The target is a bacterial Rieske domain-containing protein, possibly a single domain of it.

Target sequence: MIERSEALRSKPVGKAAGESTVRIDLGTPSEVRARLPFCINFAGNTWRLCAVDDELVVHDAVCPHALGPLVDEPTEAEQPGQVECPWHGFRFDVRTGRSSDGRRLRLRTPPRLVEDTASGTLTLVMR

Starting nanobody (VHH), numbered sequentially along the chain: QVQLVESGGGLVQTGDSLRLSCAASGRTISDLDMGWFRQAPGKERELVAAIYWIFGRIYYADFAKGRFTISRDNAKNMLYLRMSSLKPEDTAVYYCAASIILSNSRKAEYYDYWGQGTQVTVSS

Modelled complex:
Amino acid sequence: MIERSEALRSKPVGKAAGESTVRIDLGTPSEVRARLPFCINFAGNTWRLCAVDDELVVHDAVCPHALGPLVDEPTEAEQPGQVECPWHGFRFDVRTGRSSDGRRLRLRTPPRLVEDTASGTLTLVMR
Amino acid sequence: QVQLVESGGGLVQTGDSLRLSCAASGRTISDLDMGWFRQAPGKERELVAAIYWIFGRIYYADFAKGRFTISRDNAKNMLYLRMSSLKPEDTAVYYCAASIILSNSRKAEYYDYWGQGTQVTVSS
């Protein structure tokens, strides 16, 4: 799920007038992978980064049912890439953001994870 | 960016209590992993206690359990460390630290924001 983008100089700020894109630099791919899994508060929300079969994945860390944290994998998951809310047991596929437990909820669309080709770092980008 | 300013250190006697404070600005501390670290002369910086974004979970180093209490005041954006039953081996510079990467880390290298430190000296 890595998307490439033109490099942006961090700070001072966001984009030119008329653009509301925000971004945060996470570090090099190796630095990021060494810290997985983790959450970050960005663009008014909490997001989780993890790896599924060596692919970096970003997903909403907040359960849409009761706002519980989606930071743990289910204890008896049949497939990789699931997270479970500890309050009511809602489960989601981290790649698609869709319920994986037969319910019909969806996680919010995550920010895009892009690699800055000039610096070789990973950045979260949100409109 | 996060700015951190510690206060409350000083010279105390064995058995005394002391409360350290850390004023944070730039971000709301409830959105961060935060910790207290200490560094004694000639030693590496070591974690004393942390309070994490996830459920406000708290970690204490073995030497701190039962004697130290980490807490925060989200309204004042303050982190605290209450230290009791102080011993000479608690003598160190104490640092407030924060991370926007919420990984429950116990390692100093994963904290990106640091105060300048406050000295605690415990005499016999």

Nothing here is measured in a lab: every structure and every effect is a computed prediction.

The first variant, I100T/I101W in CDR3, is predicted to bind much more weakly than the starting design. Originally, the binder's Ile101 packs against the target's Arg35, Phe38 and Ile40, while Ile100 only grazes Ile24 and the strand from Cys39 to Asn41. The variant has no reliable pose. Tryptophan may be too bulky or threonine too polar, but their effects cannot be separated.

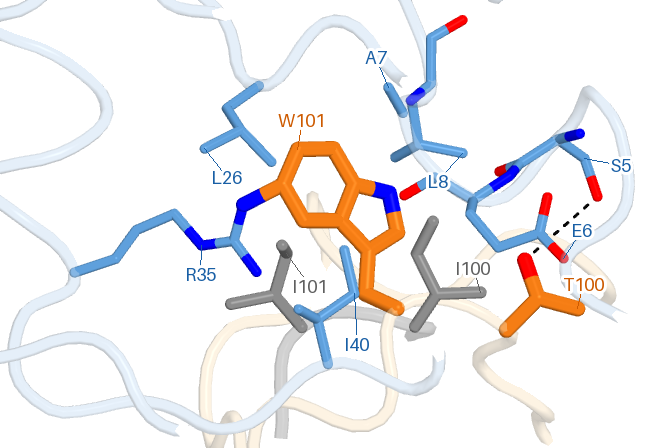
I100T/I101W near target Leu26, Arg35 and Ile40, with old side chains in gray, new ones in orange and target residues in blue. These views use one predicted model apiece and draw its polar contacts as dashes; the text goes by what most predictions agree on, which may be fewer bonds.

L102Y/Y110L, also in CDR3, is expected to be a weaker binder than the incumbent, still the starting design. The binder's Leu102 packs on target Cys39, and their backbones share a hydrogen bond. Its Tyr110 lies against target Arg35 and makes a backbone hydrogen bond to it. Both contact points change at once, and the modelled placement becomes uncertain, so either replacement could be responsible.

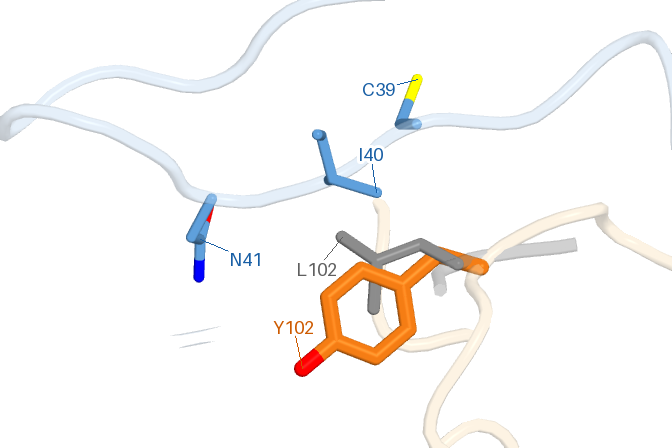
L102Y beside target Cys39, Ile40 and Asn41.

I54W in CDR2 is predicted to destabilize the complex. The binder's Ile54 rests on Pro69 and Val71, nonpolar residues in a target loop. With tryptophan there is no dependable pose, which suggests that the larger ring is hard to accommodate as this design sits on the target.

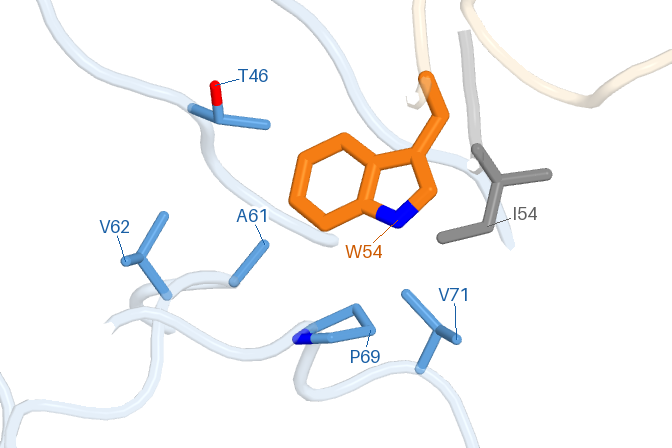
I54W with target Thr46, Ala61, Val62, Pro69 and Val71.

With W53E/L102M, predicted affinity rises, and this variant becomes the incumbent. In CDR2, Trp53 packs on target Thr46, whereas Glu53 finds no lasting partner. In CDR3, Met102 keeps the backbone hydrogen bond and packing with target Cys39 and also reaches Ile40, plausibly because its flexible chain can lie along the strand.

The binder shifts as well. Its Ile54 and Phe55 leave target Pro69, gaining Cys39 and Val71 respectively, and its Asp31 trades a backbone hydrogen bond to target Asn41 for another hydrogen bond to the same residue. The gain belongs to the pair of replacements, and both carry forward.

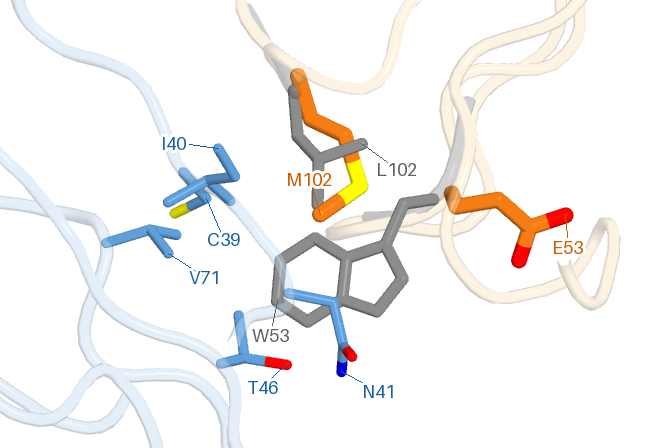
W53E/L102M with target Cys39, Ile40, Asn41, Thr46 and Val71.

Y113M, at the end of CDR3, scores far below the new incumbent. The binder's Tyr113 has no persistent contact with the target, yet the methionine variant cannot be placed with confidence. Contacts do not explain this, though the tyrosine may help support the loop's shape.

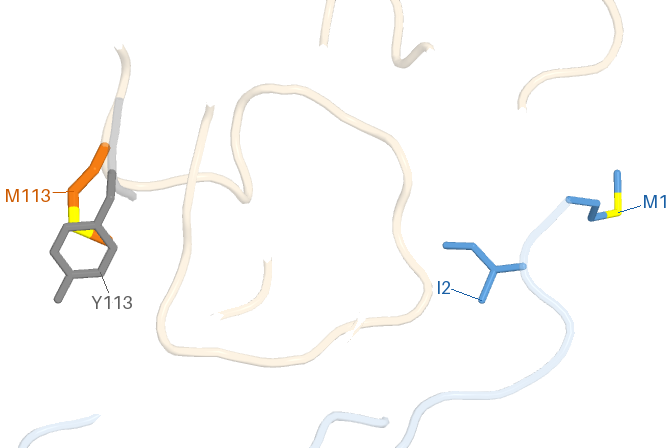
Y113M near target Met1 and Ile2.

D31S/Y113F is predicted to bind much more weakly. Asp31 in CDR1 packs against target Asn41 and hydrogen-bonds to it, while Tyr113 has no regular partner on the target. Serine is shorter than aspartate and uncharged, and phenylalanine lacks the tyrosine hydroxyl. Either difference could matter, and the variant gives no trustworthy pose to tell them apart.

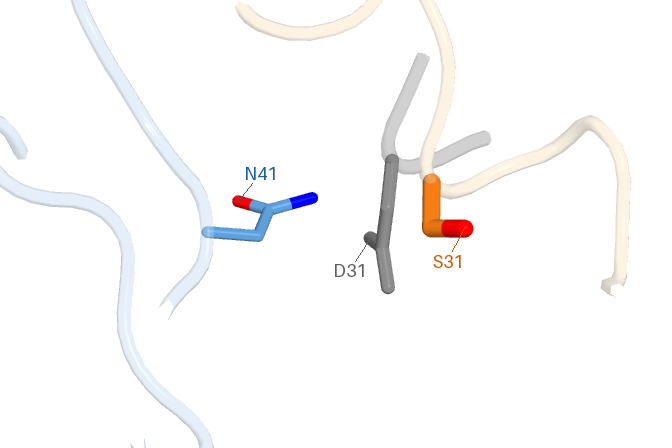
D31S beside target Asn41.

Predicted affinity also falls sharply with R27H/Y113W. In the incumbent, Arg27 of CDR1 only brushes target Asn41 and Tyr113 makes no stable contact, so the interface offers little explanation for the variant's uncertain pose. Methionine, phenylalanine and tryptophan at binder position 113 have now all appeared in poorer variants, although only methionine is tested alone.

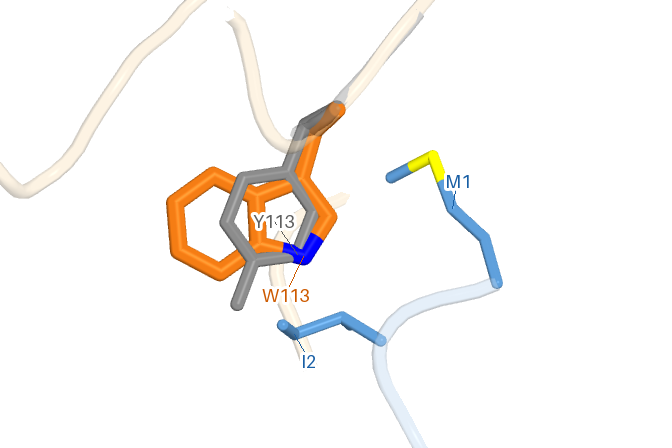
Y113W near target Met1 and Ile2, with the variant laid onto the incumbent's pose.

F55D in CDR2 is expected to be a weaker binder. The incumbent's Phe55 packs on target Val71, and the aspartate variant has no well-defined pose. A likely reason is that a carboxylate is poorly suited to this nonpolar spot, which also lies near the target's acidic Asp72.

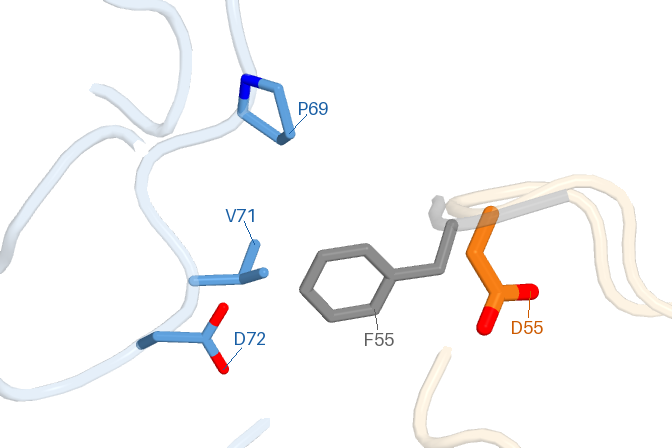
F55D with target Pro69, Val71 and Asp72.

Y110R is predicted to destabilize the complex greatly. The binder's Tyr110 lies against Arg35 on a target helix, and aromatic rings are good partners for arginine side chains. The replacement removes the ring and brings a positive charge toward another, which may be why no convincing pose remains.

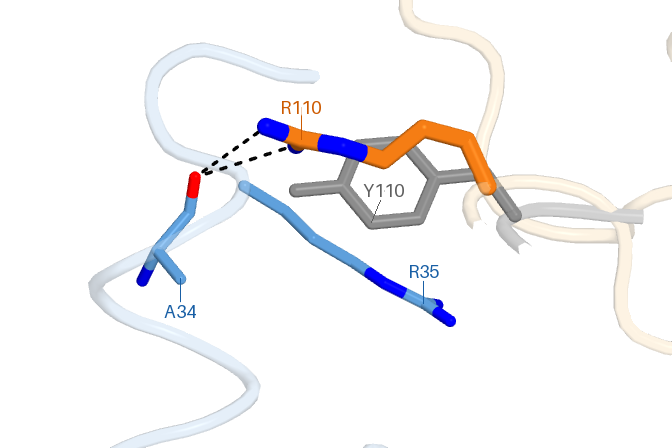
Y110R beside target Ala34 and Arg35.

I101N scores far below the incumbent. The binder's Ile101 packs on target Arg35 and Phe38, whereas the asparagine variant has no reliable placement. A small polar amide would be a poor substitute against an aromatic ring and the hydrocarbon stem of an arginine, so this position appears to need a hydrophobic side chain.

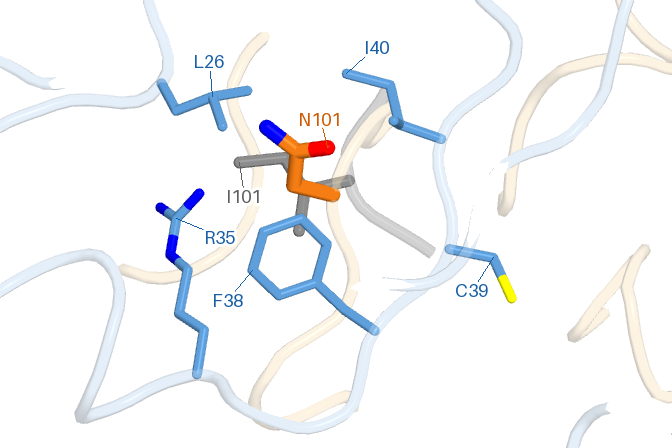
I101N among target Leu26, Arg35, Phe38, Cys39 and Ile40, with the variant laid onto the incumbent's pose.

F55Y/D112L is predicted to bind far more weakly. It adds a hydroxyl to the binder ring that touches target Val71, and it removes the salt bridge between Asp112 in CDR3 and target Arg35. The resulting pose is uncertain, and the loss cannot be assigned to either replacement.

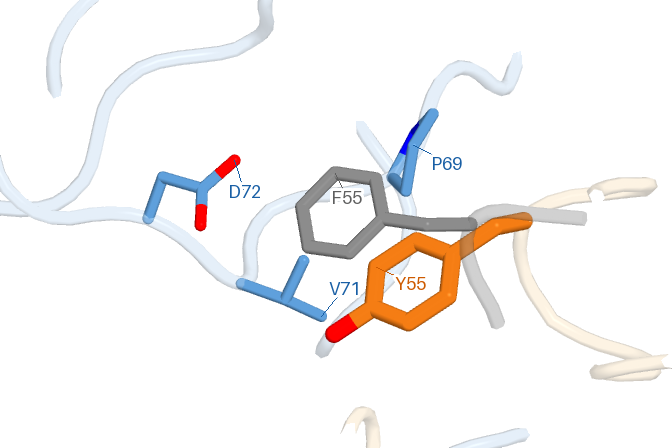
F55Y with target Pro69, Val71 and Asp72.

F55P/D112G leaves predicted affinity about unchanged, and the incumbent stays. Neither Pro55 nor Gly112 keeps a consistent target contact, so both the packing on target Val71 and the salt bridge to Arg35 are gone. These contacts seem dispensable, at least when removed together. The previous variant's loss may therefore owe more to the tyrosine or leucine it introduces than to the missing salt bridge.

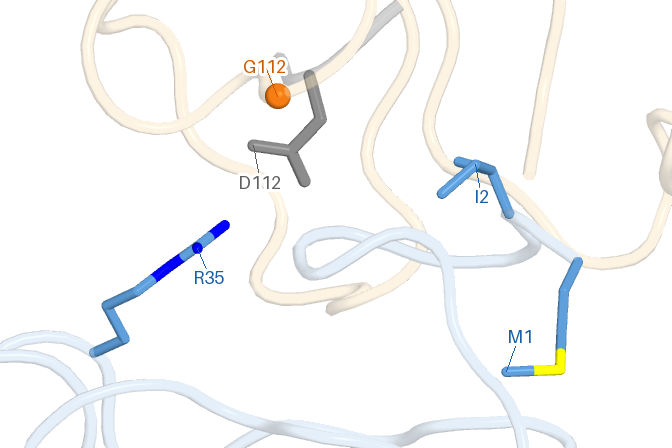
D112G with target Met1, Ile2 and Arg35.

I101F is predicted to stabilize the complex greatly and becomes the incumbent. Where the binder's Ile101 touches target Arg35 and Phe38, Phe101 keeps both and extends to Leu26 and Ile40. The pose shifts, and the binder's Asp31 loses its hydrogen bond to target Asn41. As the only replacement, phenylalanine gets the credit, probably because its flat, nonpolar ring fills this largely hydrophobic pocket more completely.

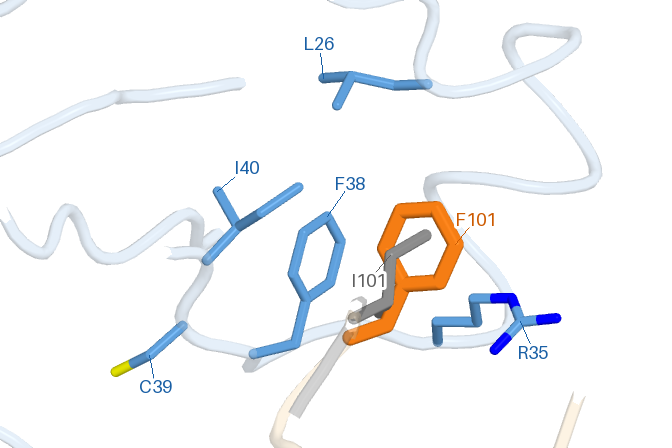
I101F among target Leu26, Arg35, Phe38, Cys39 and Ile40.

F55P on its own scores about level with the new incumbent and is not carried forward. Phe55 packs on target Val71, while Pro55 only skims Pro69 and Val71, and the binder's Asp31 regains a hydrogen bond to target Asn41. An aromatic ring seems unnecessary at position 55, so the earlier loss with aspartate more likely reflects its charge or polarity than the missing ring.

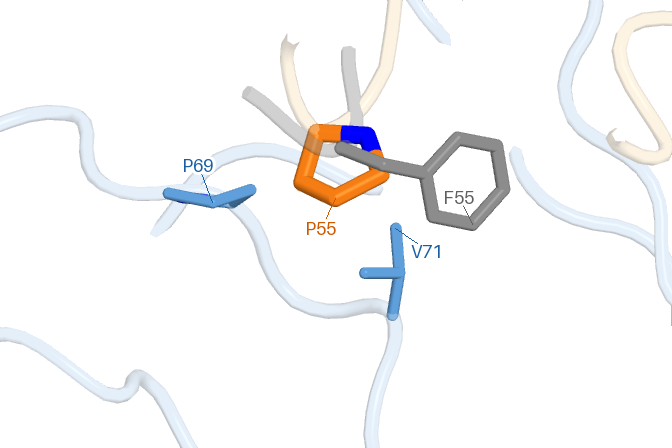
F55P beside target Pro69 and Val71.

I54W/S103N is predicted to bind more tightly, and it takes over as the incumbent. The binder's Ile54 packs on target Cys39 and Thr46. Trp54 retains these and spreads across Ala61, Val62, Pro69 and Val71, a mostly nonpolar surface suited to a broad ring. In CDR3, Asn103 keeps the packing that Ser103 has on target Phe38 and adds a hydrogen bond to the backbone of Arg35.

I54W alone lowers predicted affinity in the starting design. Since then, Trp53 has been replaced and the pose has shifted twice, which may have made room for the ring. Asn103 could also account for the gain, as neither replacement is tested alone in this background.

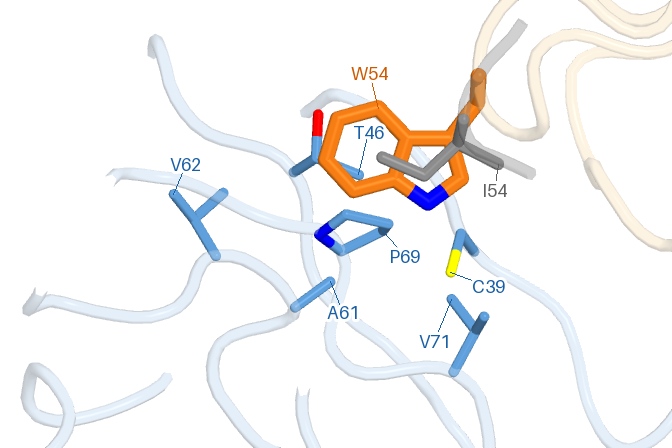
I54W with target Cys39, Thr46, Ala61, Val62, Pro69 and Val71.

With D31N/I100M, predicted affinity falls. The binder's Asn31 packs on target Asn41 as Asp31 does, and Met100 keeps the contact Ile100 has with target Ile40 while adding Ile24. The contacts do not account for the decline, and touching more of the target is evidently no guarantee of a better prediction.

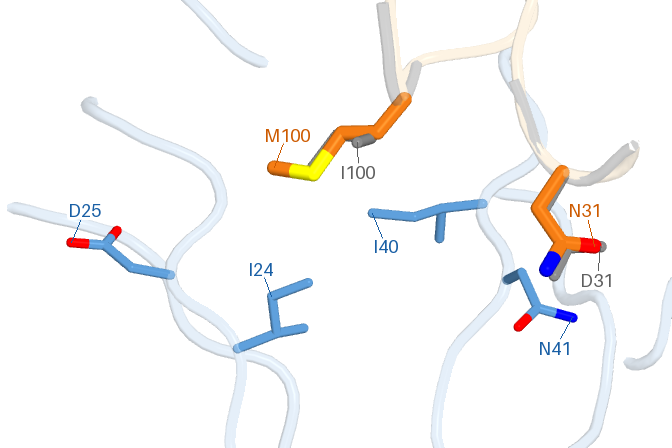
D31N/I100M with target Ile24, Asp25, Ile40 and Asn41.

D31S/F101W is expected to be a much weaker binder. Ser31 still touches target Asn41, and Trp101 meets the same Leu26, Arg35, Phe38 and Ile40 as Phe101. The losses lie elsewhere: the binder's Arg27 no longer hydrogen-bonds to the backbone of target Asn41, Tyr110 loses its backbone hydrogen bond to target Arg35, and Asp112 loses its salt bridge. An oversized ring may be pushing its neighbors out of place. However, D31S and Trp101 have each appeared in another much poorer variant, and neither is tested alone.

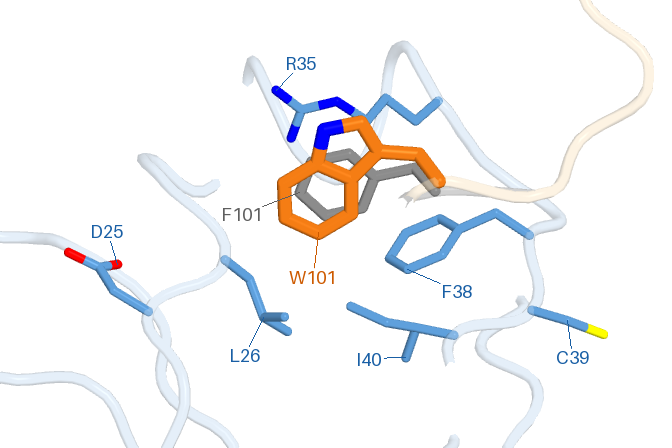
F101W among target Leu26, Arg35, Phe38 and Ile40.

R27T/F101I is predicted to destabilize the complex severely. The short Thr27 does not keep the hydrogen bond from Arg27 to the backbone of target Asn41. Ile101 holds on to target Arg35 and Phe38 and picks up Arg4, but gives up Leu26 and Ile40. As the pose shifts, the binder's Asp31 gains a backbone hydrogen bond to target Asn41, its Ile100 leaves target Ile40, and its Tyr110 loses a hydrogen bond to the backbone of target Ala34. Undoing I101F plausibly explains much of the loss, though R27T may add to it.

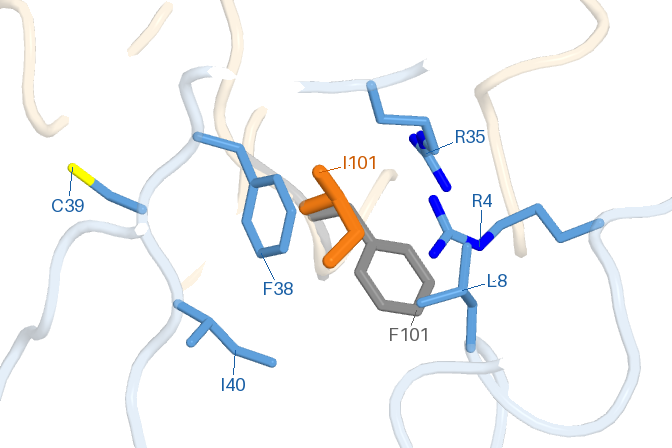
F101I with target Arg4, Arg35, Phe38 and Ile40, the old binder being laid onto the new pose.

The best design overall carries W53E/I54W/I101F/L102M/S103N. It has a confidently modelled interface and is predicted to bind far more tightly than the starting nanobody.

Final sequence: QVQLVESGGGLVQTGDSLRLSCAASGRTISDLDMGWFRQAPGKERELVAAIYEWFGRIYYADFAKGRFTISRDNAKNMLYLRMSSLKPEDTAVYYCAASIFMNNSRKAEYYDYWGQGTQVTVSS

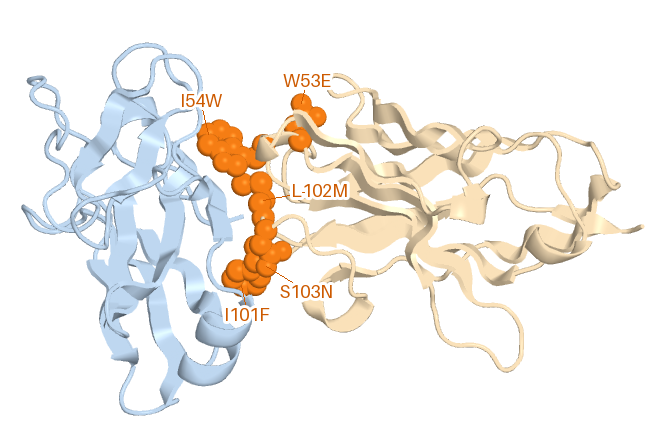
The whole final complex, with the target in pale blue, the binder in pale orange and side chains that differ from the start as orange spheres.

The predictions favor a binder whose CDR3 covers the target from Arg35 to Ile40. The clearest preference is phenylalanine at binder position 101, against target Leu26, Arg35, Phe38 and Ile40. Isoleucine does much less well there, polar asparagine does badly, and tryptophan appears only in poor variants with a second replacement. Next to it, the favored design has a flexible, hydrophobic Met102 paired backbone to backbone with target Cys39, and an Asn103 whose amide reaches the backbone of Arg35, each adopted as part of a pair. Aromatic Tyr110 is worth keeping against target Arg35, and a positive charge there is best avoided.

In CDR2, Trp54 covers the nonpolar surface around target Val62, Pro69 and Val71, but it is favored only alongside the other adopted replacements. Binder position 55 accepts phenylalanine or proline and disfavors aspartate. The Asp112 salt bridge seems optional, although that rests on one paired variant. The predictions also favor leaving the binder's Arg27 and Asp31 beside target Asn41 and its Ile100 on target Ile40, since every variant that changes them does worse, albeit always with another replacement. Tyr113 is best kept too, even without a steady target contact.